# Substitutions in a minibinder against ribosomal protein eL31

The target is large ribosomal subunit protein eL31 from Picrophilus torridus: MADEENTTEILLSVSLRKARFSSKSRRADTSIKMLKDAVARYTKSDRDRIWVDNKVNELIWSRGRRKVPTRVNIKVIKLEDGTSEIILP

The starting binder has 92 residues: GDITFEEFQRRLMDFVNGDVGLLEELEELAEEDPENAPVIQEIIAQIKARILAGLEELEQLLRQLVEQGEVSADEAENYMNQIEFEIEEARQ

The two are predicted to dock like this:
Amino acid sequence: MADEENTTEILLSVSLRKARFSSKSRRADTSIKMLKDAVARYTKSDRDRIWVDNKVNELIWSRGRRKVPTRVNIKVIKLEDGTSEIILP
Amino acid sequence: GDITFEEFQRRLMDFVNGDVGLLEELEELAEEDPENAPVIQEIIAQIKARILAGLEELEQLLRQLVEQGEVSADEAENYMNQIEFEIEEARQ
């Protein structure tokens, strides 16, 4: 509770709808890329320094490579070293 | 209004998951059902107008929170960027 004062936590809802325009075999991969792109855009973060927590990854892949959620709720934690983590809220 | 930044965050997330999520589902439905697409597009247009109004209201509320010192301009920018992106998407 008190430890969160020293980190930036951002609650976001990100659309993954446009991943449907990529091939069905790549939609989950495209969705992860889109998630990182959206987070980089919204938070002005370096895309190469954004890490997606395994539980978020599992959520996006939960229905296989071809069926992804249309929209996902996430929390972005900006760390002191310039790394950002995407976790479930 | 007179809400906290935390309440603003919740309202923004609820709005985007609700109305914007509904728009996204309807756009998908129209793509999958050409026979009914004209009727679905009429509903989409009404919902887009509501989304734009709601996002503009949330944007003004966020600006007020910054002006009142309830949130820093830097922290607010993360949410302003999301709101502006969703506005651009709804205007498509």

The site on the target combines a strand surface, including I10, L11, L12, S13, S15, R71 and N73, with the basic helical residues R17, K18 and R20 and a patch running from R41 to K44. The binder engages it with helices 1 and 3.

All structures and binding effects here come from computation, not measurement. Each mutant is built on and compared with the reference, the best design so far. Residues belong to the binder unless marked as the target's.

## N17->H + E24->T + N78->Q

With N17->H + E24->T + N78->Q applied, predicted binding is greatly reduced. In the reference, N17 hydrogen-bonds to target S13 and N73, E24 bonds to target S15 and pairs with target R71, and N78 rests against target I10 and T43. The mutant cannot be placed reliably on the target, so its contacts are unknown, though disruption of this polar network is a reasonable guess.

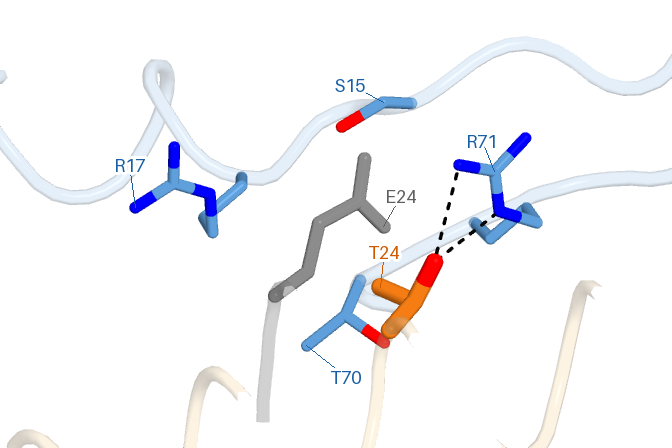
E24->T near target S15, R17, T70 and R71, with the old side chain gray, the new one orange and target residues blue. Here and below, any dashes link polar atoms that lie close in one sampled model; the description keeps to bonds found in a majority of the models.

## V16->D + E24->L + N81->M

If V16->D + E24->L + N81->M is introduced, binding is expected to weaken sharply. Again the modelled placement is uncertain. Aspartate puts a charge where V16 lies against target S13 and R71, leucine cannot make the salt bridge of E24, and methionine lacks the amide suited to N81's hydrogen bond with the backbone of target Y42. Any of these could contribute.

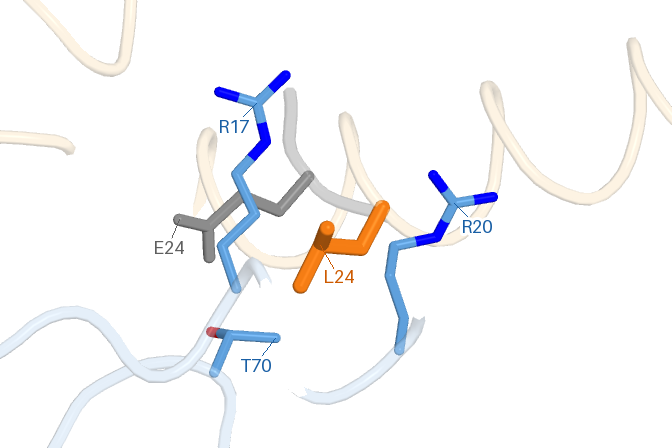
E24->L with target R17, R20 and T70, the old binder superimposed on the new pose.

## E28->N + N78->P + Y79->T

The predicted effect of E28->N + N78->P + Y79->T on binding is positive. On helix 1, position 28 trades a salt bridge with target R20 for hydrogen bonds to both target R17 and R20. Nearby, E32 now pairs with target R20, while E24 and E25 reach target T70.

On helix 3, P78 keeps the contacts with target I10 and T43, but T79 only grazes target I10 and loses tyrosine's hydrogen bond to the backbone of target L11. The richer helix 1 network may outweigh that loss. This mutant becomes the reference.

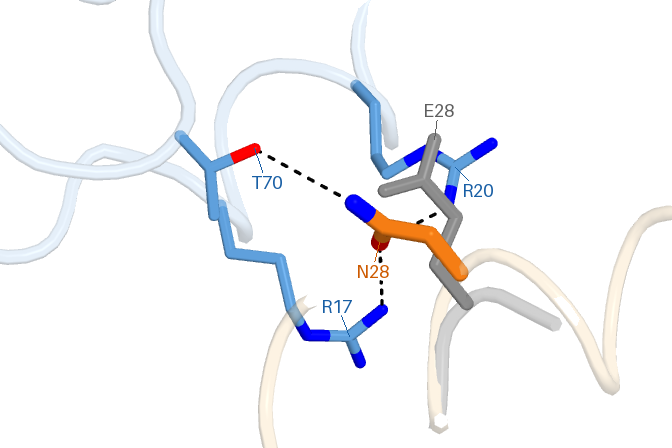
E28->N with target R17, R20 and T70.

## V16->E + N28->Y + E89->D

The modelled interface after V16->E + N28->Y + E89->D is much less stable. Y28 leans on target R20 but hydrogen-bonds to neither arginine, and E31 loses its salt bridges to both. E16 lacks valine's contact with target R71. Since D89 preserves the salt bridge to target K18, the damage more likely lies on helix 1.

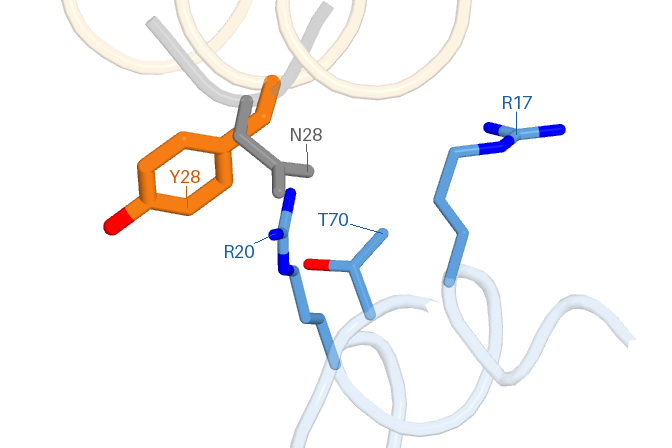
N28->Y with target R17, R20 and T70.

## N28->T + Q82->N

With N28->T + Q82->N applied, predicted binding is roughly maintained. Threonine, also small and polar, keeps the hydrogen bonds to target R17 and R20. The shorter N82 bonds to target Y42 instead of the backbone of target S13. Gains and losses elsewhere appear to balance, and the reference is unchanged.

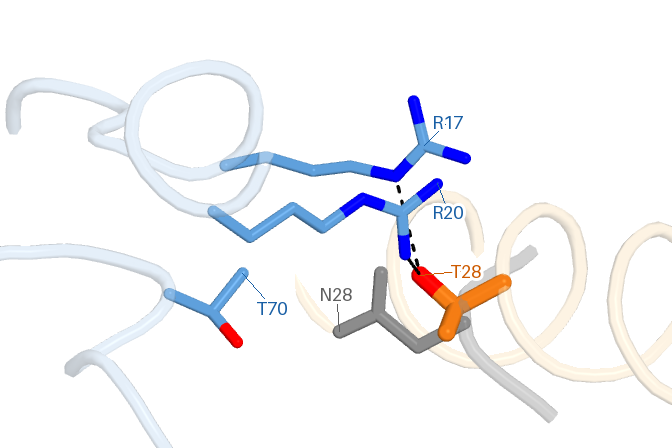
N28->T with target R17, R20 and T70.

## E24->Y + N28->I + P78->W

If E24->Y + N28->I + P78->W is introduced, binding is predicted to weaken greatly. W78 spreads across target T8, I10, T43 and K78. However, Y24 gives up the hydrogen bond to target S15 and the salt bridge to target R71, and the I28 side chain cannot hydrogen-bond to the arginines. Added bulk seems a poor exchange for these polar interactions.

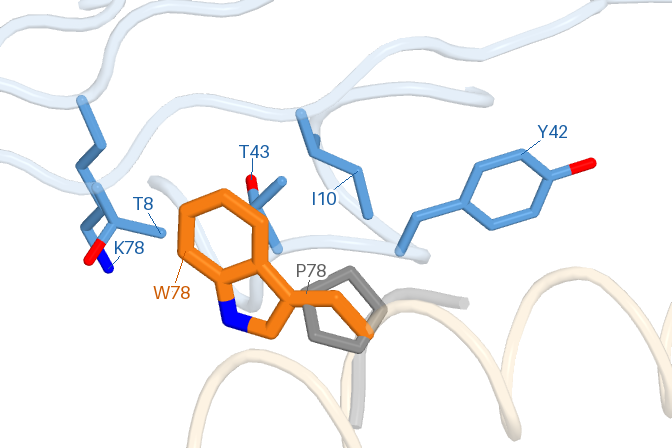
P78->W with target T8, I10, Y42, T43 and K78.

## Q9->L + N28->D

The computed effect of Q9->L + N28->D on binding is probably negative. L9 loses glutamine's contact with target L11. D28 forms salt bridges with target R17 and R20, but E31 lets go of target R20 and E25 of target T70. Another acid on this already acidic helix may simply compete for the same partners.

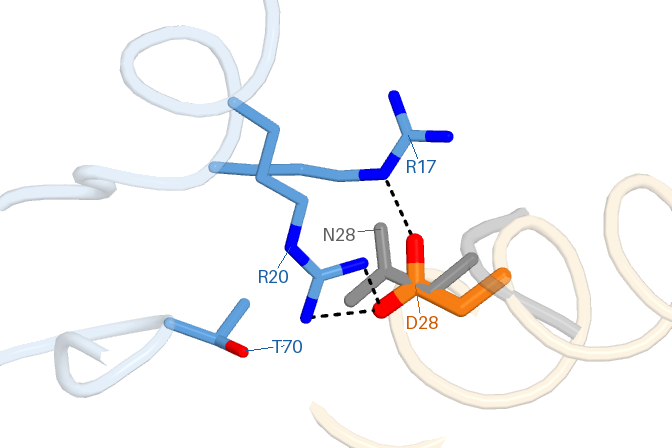
N28->D with target R17, R20 and T70.

## N17->K + E27->Q + N28->K

The interface after N17->K + E27->Q + N28->K is predicted to be far less stable. K17 loses the hydrogen bonds to target S13 and N73, while Q27 and K28 hardly reach target R17 and R20, respectively. Adding two positive charges and removing a negative one plausibly undermines attraction to this basic surface.

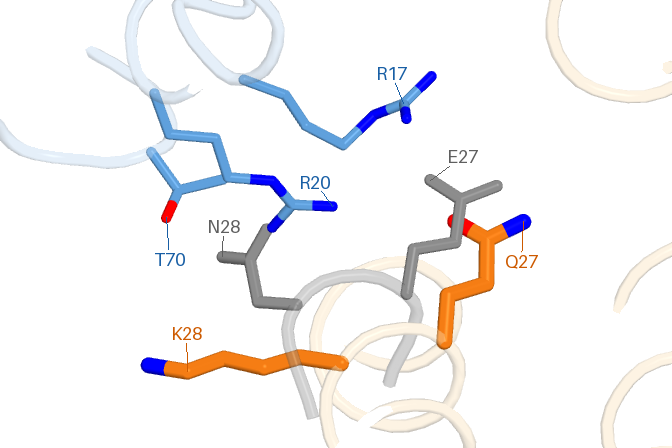
N28->K + E27->Q with target R17, R20 and T70.

## V16->E + E24->H

With V16->E + E24->H applied, computed binding is reduced. H24 hydrogen-bonds to target S15 and R71, and the salt bridge to that arginine passes to E16. Relocating the charge is apparently not an even trade, perhaps because E31 also loses its pairing with target R20 and helix 3 loosens against target L12 and K44.

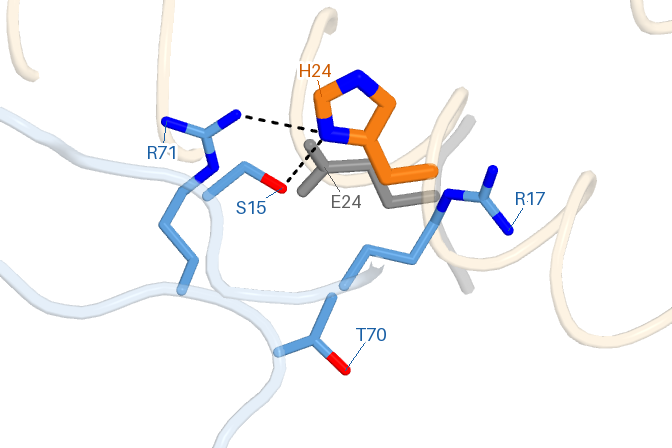
E24->H with target S15, R17, T70 and R71.

## E77->D + T79->Y

If E77->D + T79->Y is introduced, binding is expected to improve. The return of the starting tyrosine restores packing against target I10 and the hydrogen bond to the backbone of target L11, while D77 keeps the salt bridge to target K44. Tyrosine's reach is the likelier explanation, although the two substitutions are not tested separately. Both are carried into the new reference.

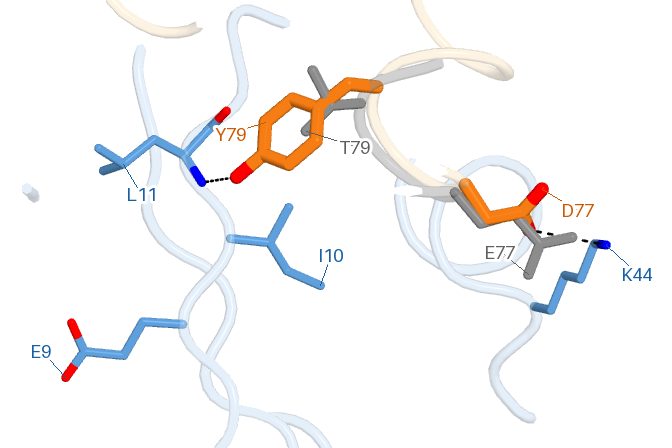
E77->D + T79->Y with target E9, I10, L11 and K44.

## V16->L + E27->Q + Q46->V + I47->L

The predicted effect of V16->L + E27->Q + Q46->V + I47->L on binding is slightly positive. L16 sits against target S13 as valine does, and Q27 replaces a salt bridge to target R17 with a hydrogen bond. Positions 46 and 47, on helix 2, have no lasting contact with the target before or after. The contacts do not explain the small gain. This mutant becomes the reference.

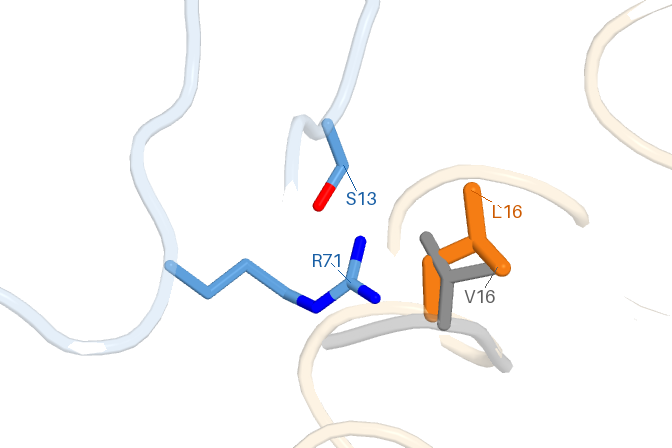
V16->L with target S13 and R71.

## D77->Q + Q82->I

The modelled interface after D77->Q + Q82->I is about as stable as before. Q77 touches target K44 without a salt bridge. I82 stays against target L12 and Y42 but loses the bond to the backbone of target S13. Nonpolar packing may compensate for the lost polar interactions. Neither substitution is kept.

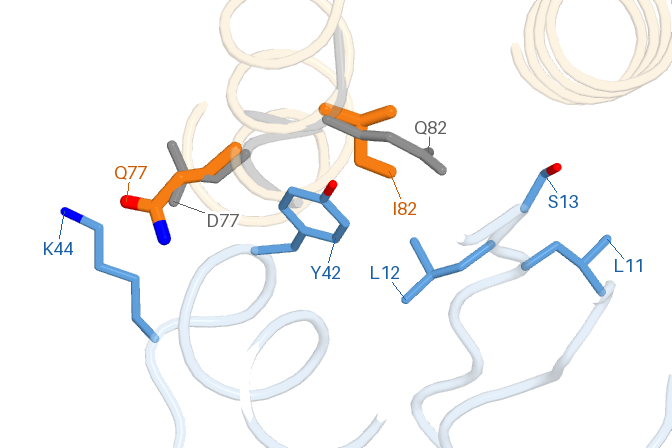
Q82->I + D77->Q with target L11, L12, S13, Y42 and K44.

## N28->T + Q82->N, revisited

With N28->T + Q82->N applied to the current reference, predicted binding is reduced. This time T28 merely touches target R20, without asparagine's hydrogen bonds to target R17, R20 and T70. N82 again bonds to target Y42, but leaves target L12 as well as S13. A pair that is neutral in one background can thus be costly in another.

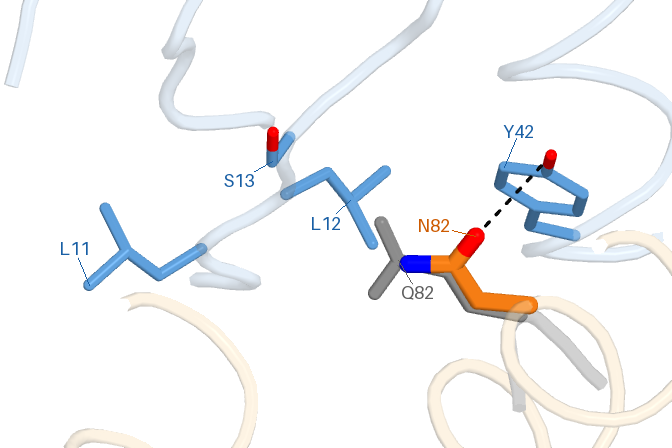
Q82->N with target L11, L12, S13 and Y42.

## M13->Y + E75->Y

If M13->Y + E75->Y is introduced, binding is expected to weaken. Y13 gains a hydrogen bond to target N73, and Y75 gains one to the backbone of target E9. Yet Y13 loses methionine's contacts with target L12 and S13, and E31 leaves target F21. Flexible methionine may fit the strand surface better than a rigid ring.

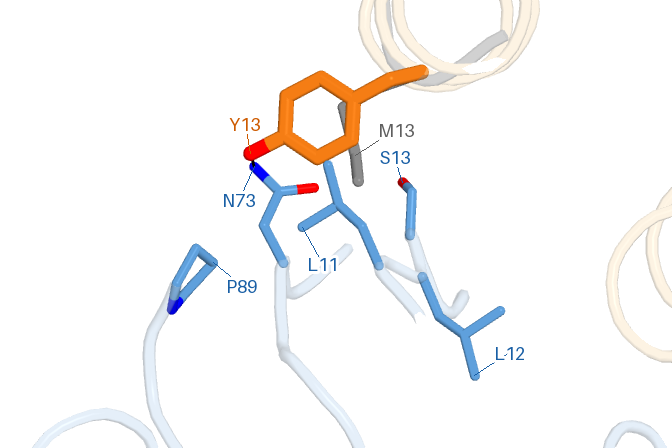
M13->Y with target L11, L12, S13, N73 and P89.

## Q27->E + N28->A + E59->Q + Q82->H

The computed effect of Q27->E + N28->A + E59->Q + Q82->H on binding is negative. E27 regains its salt bridge to target R17, H82 preserves glutamine's contacts, and position 59 stays out of the interface. Alanine drops the whole network of N28, and E25 loses its bond to target T70, which makes position 28 the leading suspect.

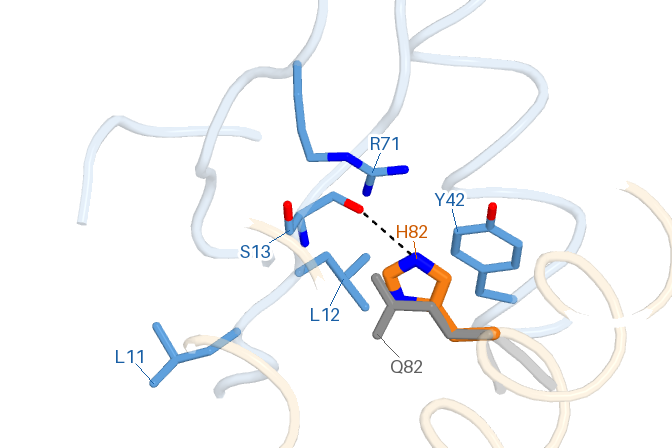
Q82->H with target L11, L12, S13, Y42 and R71.

## E31->D + Y79->T + F85->Y

The interface after E31->D + Y79->T + F85->Y is predicted to be less stable. The shorter D31 still pairs with target R17 but no longer reaches target R20 or F21, and T79 loses hold of target I10 and L11. Y85 lies against target R41 and Y42 just as phenylalanine does, so the two shortened side chains are the likelier causes.

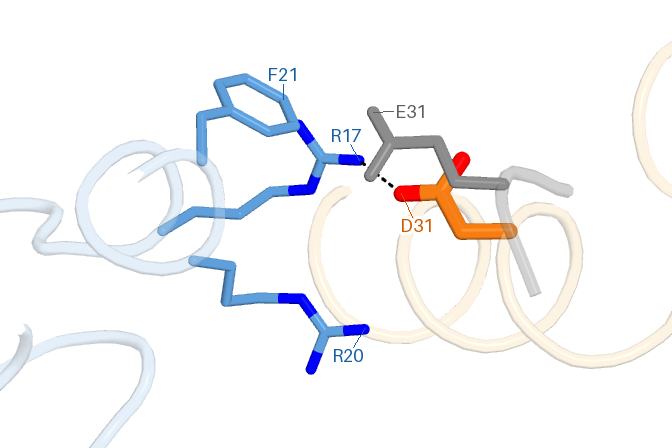
E31->D with target R17, R20 and F21.

## The final design

The best design in the series is the reference reached with V16->L + E27->Q + Q46->V + I47->L: GDITFEEFQRRLMDFLNGDVGLLEELQNLAEEDPENAPVIQEIIAVLKARILAGLEELEQLLRQLVEQGEVSADEADPYMNQIEFEIEEARQ

Relative to the start, it carries V16->L + E27->Q + E28->N + Q46->V + I47->L + E77->D + N78->P. Its predicted binding is far better, and its interface is modelled with confidence.

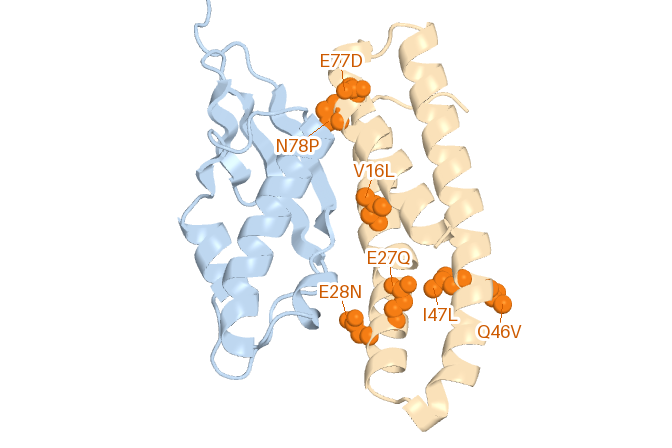
The final complex, with the target pale blue, the binder pale orange and side chains that differ from the start as orange spheres.

## What this target wants from a binder

Because the substitutions come in groups, preferences at single positions are inferences. On helix 1, the predictions favor nonpolar M13 and leucine or valine at 16 against the target strands, with N17 hydrogen-bonding to target S13 and N73. They favor glutamates at 24, 31 and 32 facing the target's arginines, around a small, neutral, polar residue at 28, where asparagine is more dependable than threonine. Position 27 accepts glutamine or glutamate.

On helix 3, they favor P78 and Y79 over target I10, with the tyrosine also reaching the backbone of target L11, and N81, Q82 and aromatic F85 around target Y42. The acids at 77, 86 and 89 pair with target K44, R71 and K18, respectively, although positions 77 and 82 allow some variation.

The predictions disfavor mutants that replace E24, put lysines at 17 and 28, or place an acid at 16, a ring at 13, or a bulky or nonpolar residue at 28. Above all, they favor keeping the polar network around target R17, R20 and R71 intact over adding contacts at its expense.